Interviewer: The target is an HTH luxR-type domain-containing protein, with this sequence: MELVKHSEHDEALANTIKALATVELPRQFSALVRGLAAFDNLIIIAYHGEHRPTVLYREFTDPVVYLPMDNQYLGGAYLLDPFYHEHLKGDVRGVRRLMDVAPDHFRRTHYYNNYYKQTTLLDEVAVFATITNNITLTACFGRDRSSGSSFGKREIQALRRHEMSLSALLETHWRDYRCQDAAGASSEPLEKRLREALEQEHGIRLSPRQAEVALFILRGHSSLAIGLHLEVSTQTVKVFRRQLYAKCNISSQAELFALLMPLFARLTAHG

The starting binder is a nanobody: DVQLQASGGGSVQAGGSLRLSCVASQNVFEYGDTGWYRQVPGSQRERVALIFGDHSTYAGSVEGRFTISRDNAKNSIYLQMNNLKPEDSAVYYCRAVTFLDYWGQGTQVTVSS

Computed backbone of the complex, before any changes:
């Protein structure tokens, strides 16, 4: 059984290598990974700095998982995805499990409880690869309501044992990829563009620090975690949160989400 | 290299219909996300419709009026546009995303009131 399993993996790897730089690669890559872990869905996404991501491939058992992709996720919700933040670190590769890299209050966020729950995803693992010009590829494998269970420890370990070869396949296949969608998009930092849009559309003037805190809150960071990121005390962060909410005339993260998400949609639109 | 040739644009009165076609030099539409985008001069390019697998998604502004389809035997995708409105006037581009990002040259659609 062990010898047959290793032979099957080696054969699947060979088939994937032969499919490099052809339209067949994603299907062969999917088959290779199915020998390591069971999954209900796969989506391969290219991230380009802070610009709207591009979907390179998707496969699924239940289409519900990707119904909110094109209007909600690509329309701005990706800015709140922990995998997007892994991309922003630069030069990422290997396997990441979503909840292992998620901020400490991620499950309390409006993003998690609204957008993410619409997908019916229960667990997500991504293979990361970095190519030139700040482009990150993520092959996200999901367990959704189709199977009704999360990845097991053996499955995660199997993926991690092969993570460098899995990342190398993605990097090699897409090494010449350049996203035409991002052409003409603004290079200004997102927080600056957000501050300007808030002032123009709502008459709300946030400081750079307040805009930064707003993004951390929406992403699911606790006041303690925000303090560590900003090198200030937790008490100072609580003051920043109160001032932010007072300026926006809101009292909850759900209201902050409702205020900022329409702006994200416009700020990340392709152009 | 893959080339996408978009066609079928033209001038039509509001309420009319047009059918756009996009032919690829190779079989790229079967394997990845494919679809139609549009751009008005001075504006950002926007998604109109996508096919992935046997499923389609649409921008809210065109849902119910536009239908995307694919014919893999002809290496082609189509956009049936019904009940056209002046705000649908734009250059329409087809796109195929596989291991490279392929765009057609565009076809002009003009809807007069």
């Amino acid at each position: 059984m062990e010898l047959v399993k290793h032979s099957e993996h080696d054969e699947a790897l060979a088939n994937t290598i032969k499919a490099l730089a052809t339209v067949e690669l994603p299907r062969q890559f999917s088959a290779l990974v199915r020998g390591l872990a069971a999954f209900d869905n796969l989506i391969i996404i290219a991230y380009h700095g802070e610009h709207r991501p591009t979907v390179l491939y998707r496969e699924f058992t239940d289409p519900v998982v990707y119904l909110p992709m094109d209007n909600q996720y690509l329309g701005g919700a990706y800015l709140l995805d922990p995998f997007y933040h892994e991309h922003l670190k630069g030069d990422v590769r290997g396997v990441r499990r979503l909840m292992d890299v998620a901020p400490d209050h991620f499950r309390r966020t409006h993003y998690y409880n609204n957008y993410y729950k619409q997908t019916t995803l229960l667990d997500e693992v991504a293979v990361f690869a970095t190519i030139t010009n700040n482009i990150t590829l993520t092959a996200c494998f999901g367990r959704d309501r189709s199977s009704g269970s999360s990845f097991g420890k053996r499955e995660i370990q199997a993926l991690r044992r092969h993570e460098m070869s899995l990342s190398a396949l993605l990097e090699t296949h897409w090494r010449d990829y350049r996203c035409q969608d991002a052409a003409g998009a603004s290079s200004e930092p997102l927080e600056k563009r957000l501050r300007e849009a808030l002032e123009q559309e709502h008459g709300i003037r946030l400081s750079p620090r307040q805009a930064e805190v707003a993004l951390f809150i929406l992403r699911g960071h606790s006041s303690l975690a925000i303090g560590l990121h900003l090198e200030v005390s937790t008490q100072t962060v609580k003051v920043f949160r109160r001032q932010l909410y007072a300026k926006c005339n809101i009292s909850s993260q759900a209201e902050l989400f409702a205020l900022l998400m329409p702006l994200f949609a416009r700020l990340t639109a392709h152009g | 290299d893959v080339q996408l040739q978009a066609s079928g644009g033209g001038s039509v009165q509001a309420g009319g219909s047009l059918r756009l076609s996009c032919v690829a030099s190779q079989n790229v539409f079967e394997y990845g996300d494919t679809g139609w985008y549009r751009q008005v001069p001075g504006s950002q390019r926007e998604r109109v419709a996508l096919i992935f697998g046997d499923h389609s998604t649409y921008a809210g502004s065109v849902e119910g009026r536009f239908t995307i389809s694919r014919d893999n035997a002809k290496n082609s995708i189509y956009l049936q546009m019904n009940n056209l409105k002046p705000e649908d006037s734009a250059v329409y581009y087809c796109r195929a995303v596989t291991f490279l990002d392929y765009w057609g040259q565009g076809t002009q659609v003009t809807v007069s009131s």

Where do they meet?

Designer: The nanobody's CDR3 lies against target strand residues T54 and L56 and the regions around V23 and W174. CDR2 covers target R58, F60 and P63, while CDR1 reaches V23, E24 and R58. Numbering is sequential along each chain, not an antibody scheme. All structures and binding effects here are computed, not measured.

Interviewer: With the starting design as the reference, what does F52Y/R95K do?

Designer: It is predicted to bind far more weakly, with no reliable placement on the target. In the reference, binder F52 in CDR2 rests on target R58 and F60, and R95 in CDR3 forms a salt bridge with target D181. Either substitution could be responsible.

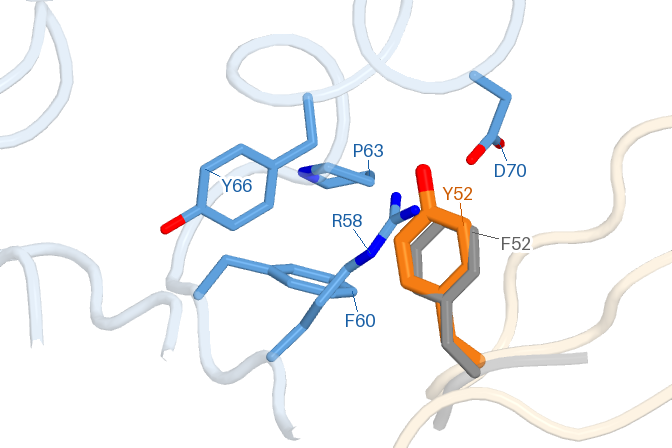
F52Y near target R58 and F60, with the old side chain gray, the new one orange and target residues blue. Each close-up shows one of several predicted models, with close polar atoms joined by dashes; some don't hold up in repeat predictions, and the text doesn't count them.

Interviewer: And F52S/F99W?

Designer: The pair is predicted to be very harmful, and the binding mode becomes uncertain. Serine removes the ring at 52, while tryptophan enlarges CDR3's F99, which sits against target A21, T22 and H173. Their effects can't be separated.

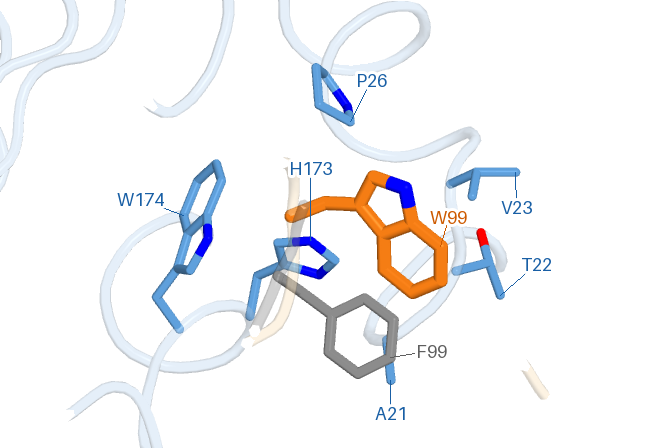
F99W beside target A21, T22 and H173.

Interviewer: What about V97M/F99V, both in CDR3?

Designer: Much weaker binding is predicted, without a dependable pose. Methionine lengthens a side chain lying on target T54 and L56, and valine shortens the one at 99. Crowding and lost packing are both plausible.

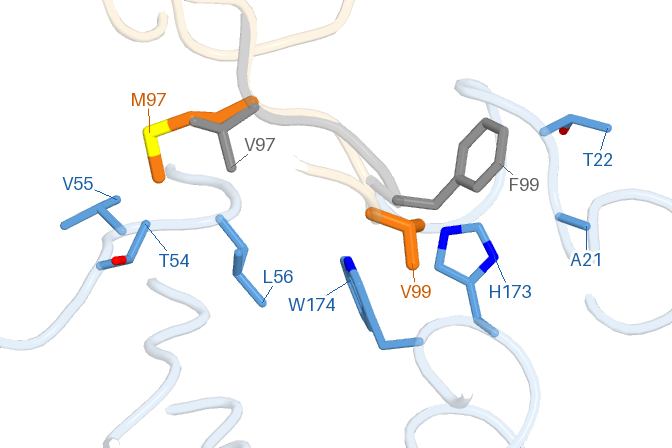
V97M/F99V laid onto the reference pose, near target T54, L56 and H173.

Interviewer: V97F alone?

Designer: That is predicted to be strongly deleterious. No clear complex emerges, and I infer that the space against target T54 and L56 is too tight for a ring.

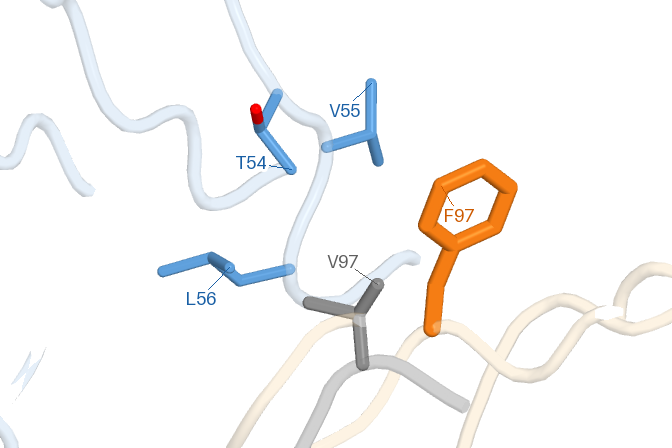
V97F beside target T54, V55 and L56.

Interviewer: How does T57Y/L100V fare?

Designer: This mutant is predicted to bind far more weakly, and its position is unresolved. Originally, binder T57 in CDR2 only grazes target D70, and L100 in CDR3 leans on target D176. One gains bulk and the other loses reach.

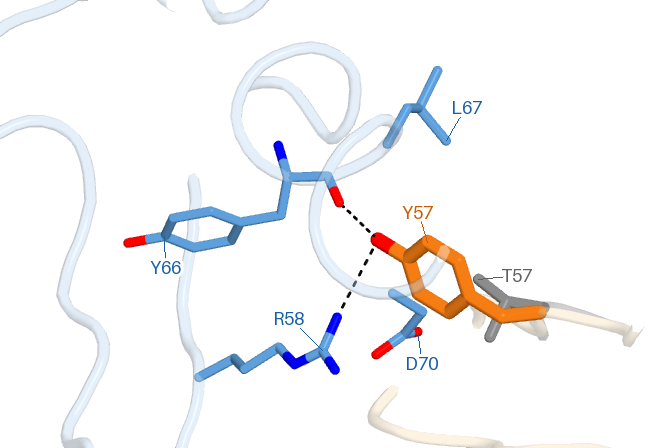
T57Y near target Y66, L67 and D70.

Interviewer: What happens with H55W in CDR2?

Designer: It is predicted to be neutral, so the reference stays. Histidine touches target F60 and P63, whereas tryptophan touches P63 and L67. Binder Q44 also loses its hydrogen bond to the backbone of target A269. The larger ring seems to trade contacts for no net gain.

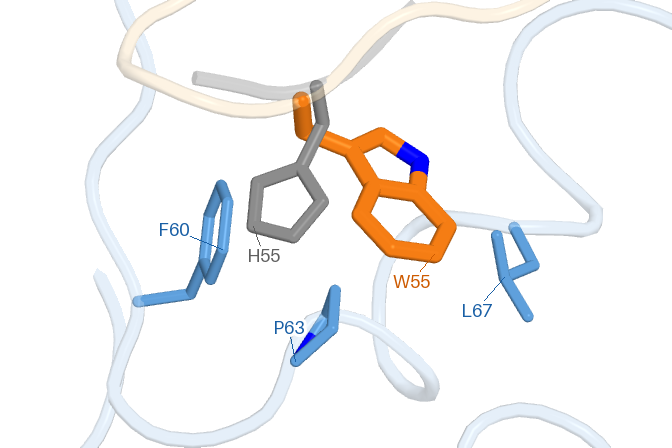
H55W among target F60, P63 and L67.

Interviewer: And L100V by itself?

Designer: It is predicted to be harmless, though no improvement. Valine gives up the contact with target D176, which therefore looks dispensable. That points to T57Y, alone or in combination, as the problem in the earlier pair.

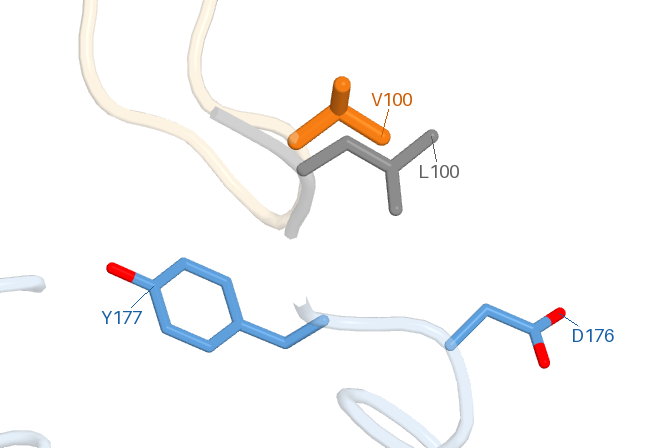
L100V near target D176 and Y177.

Interviewer: Y31L/R95A?

Designer: Predicted binding is much weaker, with no trustworthy pose. Binder Y31 in CDR1 normally contacts target V23 and hydrogen-bonds to E24. Leucine can't make that bond, and alanine at 95 can't pair with target D181, so either loss may matter.

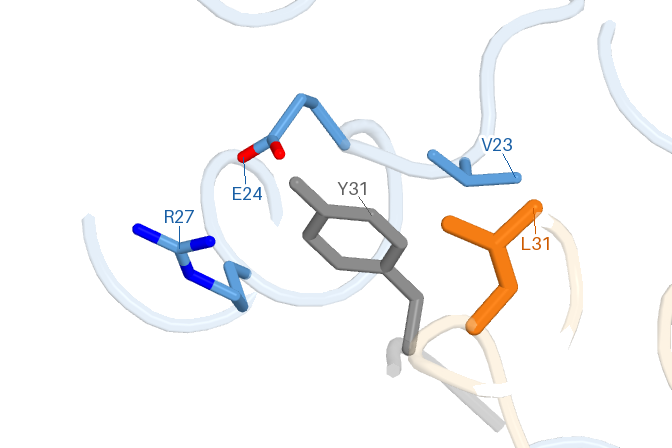
Y31L laid onto the reference pose, near target V23, E24 and R27.

Interviewer: What about R95G/F99M?

Designer: Together they are predicted to be very harmful, leaving the docking uncertain. Glycine removes the charge that meets target D181, and methionine replaces the ring against H173 with a flexible chain. Neither can be blamed individually.

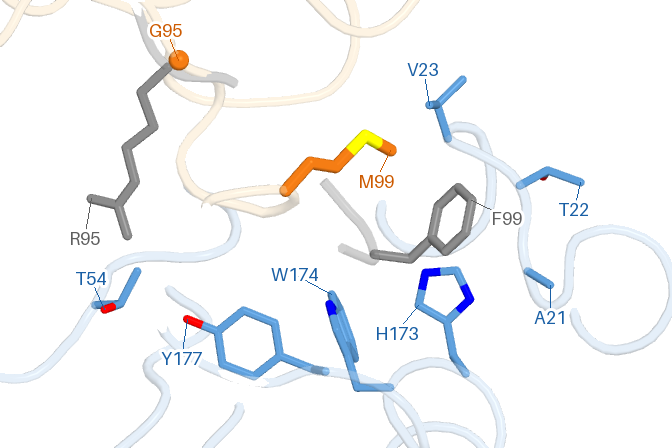
R95G/F99M laid onto the reference pose, near target T54, H173 and Y177.

Interviewer: What does V97T do?

Designer: It is predicted to bind more tightly and becomes the reference. Threonine keeps valine's contacts with target T54 and L56 and adds a hydrogen bond to the backbone of V55. A similarly sized side chain with a hydroxyl probably suits this strand's available backbone. Elsewhere, binder L100 gains target Y177, and binder D33 gains V55 but nears the like-charged D70. The Y31 contact with target V23 and the Q44 bond to A269 are lost.

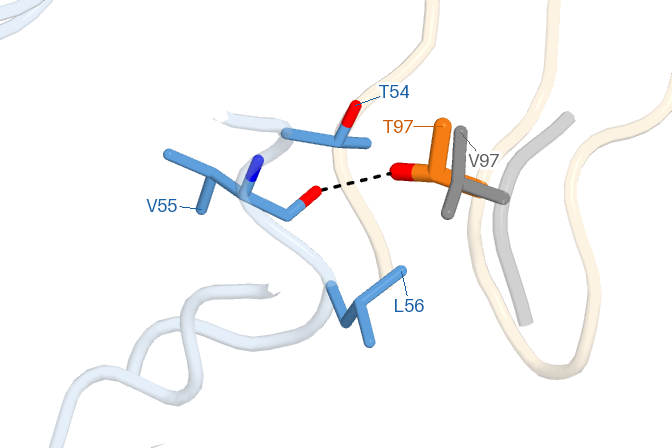
V97T against target T54, V55 and L56.

Interviewer: From there, D33Y/T97S?

Designer: The mutant is predicted to bind far more weakly, with no settled pose. Tyrosine removes the salt bridge from CDR1's D33 to target R58. Serine keeps a hydroxyl but lacks threonine's methyl, which may help it sit against the strand. The cause could be either.

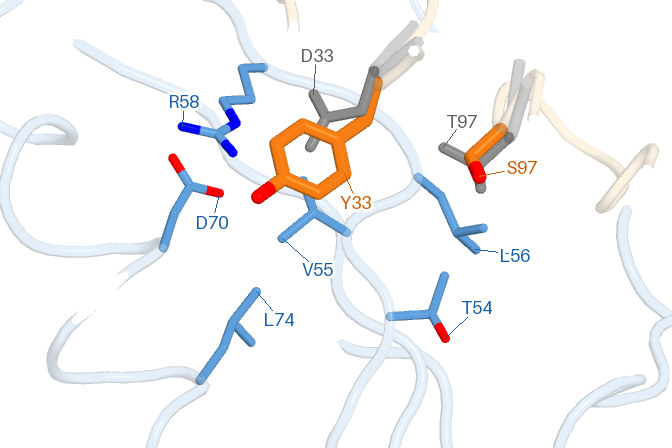
D33Y/T97S laid onto the reference pose, near target V55, L56 and R58.

Interviewer: And F52H?

Designer: It is predicted to be strongly deleterious. In this reference, phenylalanine touches target R58, F60 and Y66, but histidine keeps only R58. Although binder Y31 picks up target Y57, the smaller, more polar ring seems to cover this aromatic patch poorly.

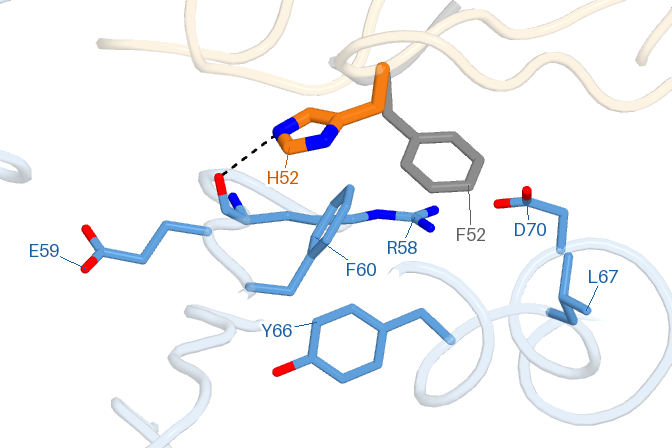
F52H near target R58, F60 and Y66.

Interviewer: What comes of E30P/H55Y?

Designer: Tighter binding is predicted, and both substitutions enter the reference. Position 30 in CDR1 has no lasting target contact before or after, and tyrosine at 55 touches target F60 and P63 just as histidine does. Binder Y31 regains target V23 and leaves R27. These contacts don't clearly explain the gain. Proline might stiffen the loop, or tyrosine might fit more snugly.

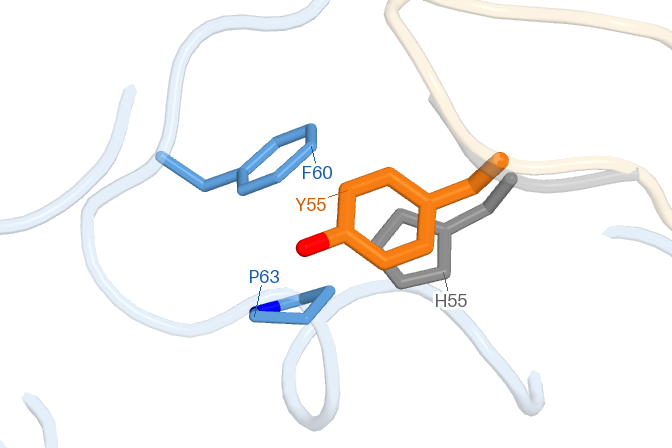
H55Y against target F60 and P63.

Interviewer: Y31R/F99I?

Designer: This pair is predicted to be harmful. Arginine keeps target V23 and gains a salt bridge with E24, but comes close to the positive R27. Isoleucine keeps the backbone hydrogen bond to target W174 while swapping A21 and H173 for T22 and V23. Repulsion or the missing ring could outweigh the new bridge.

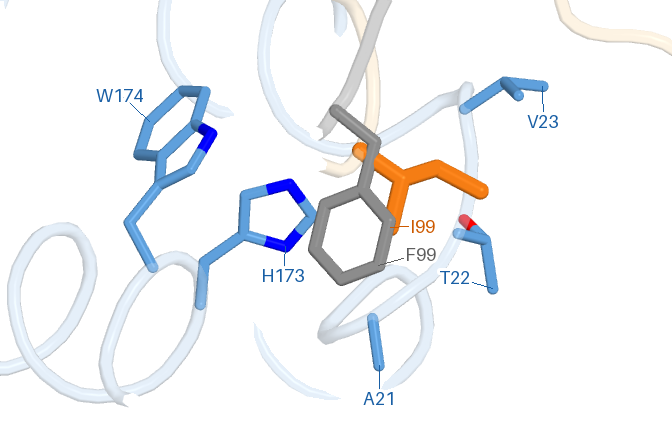
F99I among target T22, V23, H173 and W174.

Interviewer: How about Y31N?

Designer: It is predicted to bind more weakly. Tyrosine rests on target V23, whereas asparagine merely brushes V23 and Y57. A short polar side chain probably can't supply the same nonpolar contact.

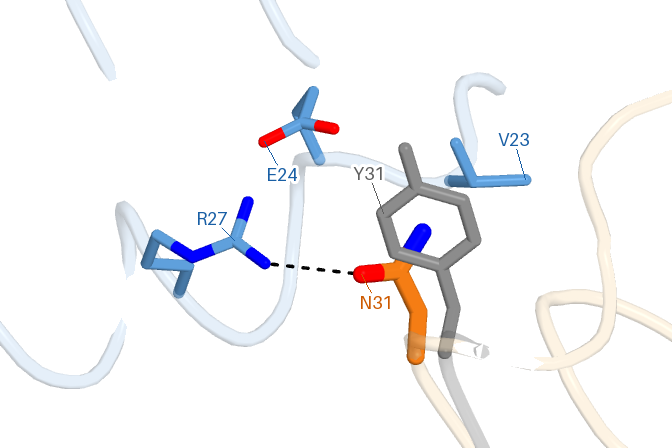
Y31N near target V23, E24 and R27.

Interviewer: And F52W?

Designer: It is predicted to be beneficial and is carried forward. Tryptophan keeps target R58 and F60, extends over P63, Y66 and L67, and hydrogen-bonds to D70. Binder T57 also settles against D70. The indole apparently spans from strand to helix while offering its NH as a donor, which fits the poor result with the smaller histidine.

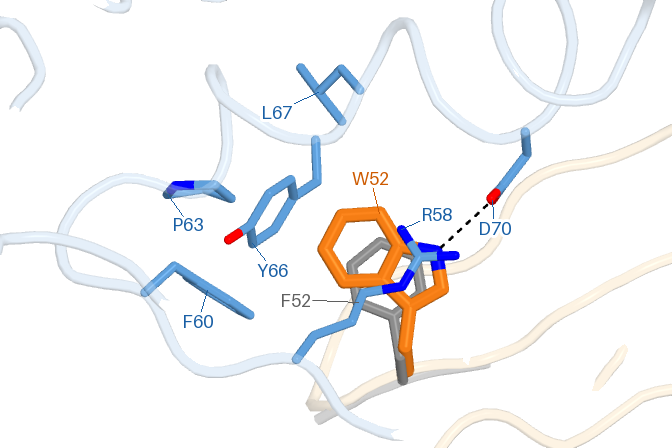
F52W among target R58, F60, P63, Y66, L67 and D70.

Interviewer: What does L50R/D101V do?

Designer: It is predicted to bind much more weakly, and no convincing pose remains. Binder L50 in CDR2 lies against target D70, and D101 in CDR3 against Y177. Arginine might seem a natural partner for D70, but it may not fit, or losing the aspartate may be what hurts.

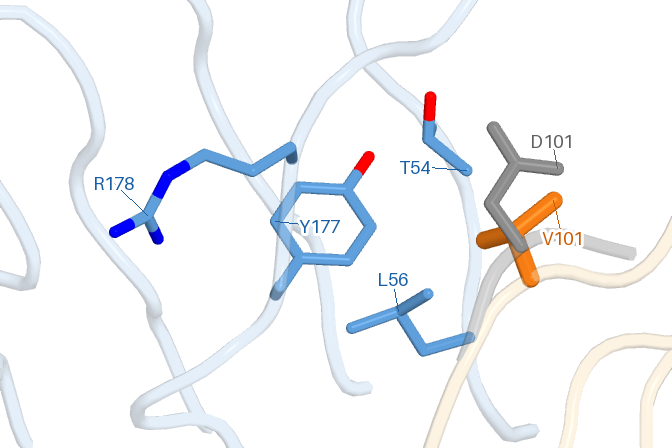
D101V near target Y177 and R178.

Interviewer: Which design comes out best overall?

Designer: The one with E30P/F52W/H55Y/V97T, predicted to bind far more tightly than the start, with a confidently modelled interface: DVQLQASGGGSVQAGGSLRLSCVASQNVFPYGDTGWYRQVPGSQRERVALIWGDYSTYAGSVEGRFTISRDNAKNSIYLQMNNLKPEDSAVYYCRATTFLDYWGQGTQVTVSS

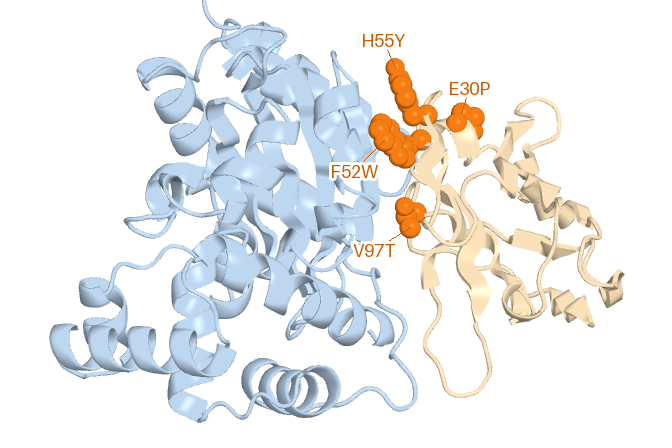
The final complex, with the target pale blue, the binder pale orange and side chains that differ from the start as orange spheres.

Interviewer: So what does this target want from a binder?

Designer: The predictions favor tryptophan at binder position 52, covering the patch from target R58 to L67 and bonding to D70. At 97 they favor a compact threonine that bonds to the backbone of target V55, and at 31 a tyrosine against target V23. Position 55 accepts different rings beside target P63, and 100 tolerates valine.

On less direct evidence, they favor keeping binder D33 for its salt bridge to target R58, F99 against target A21 and H173, and R95, which in the final model hydrogen-bonds to target T54. They argue against a ring at 97, histidine at 52, asparagine at 31 and probably tyrosine at 57.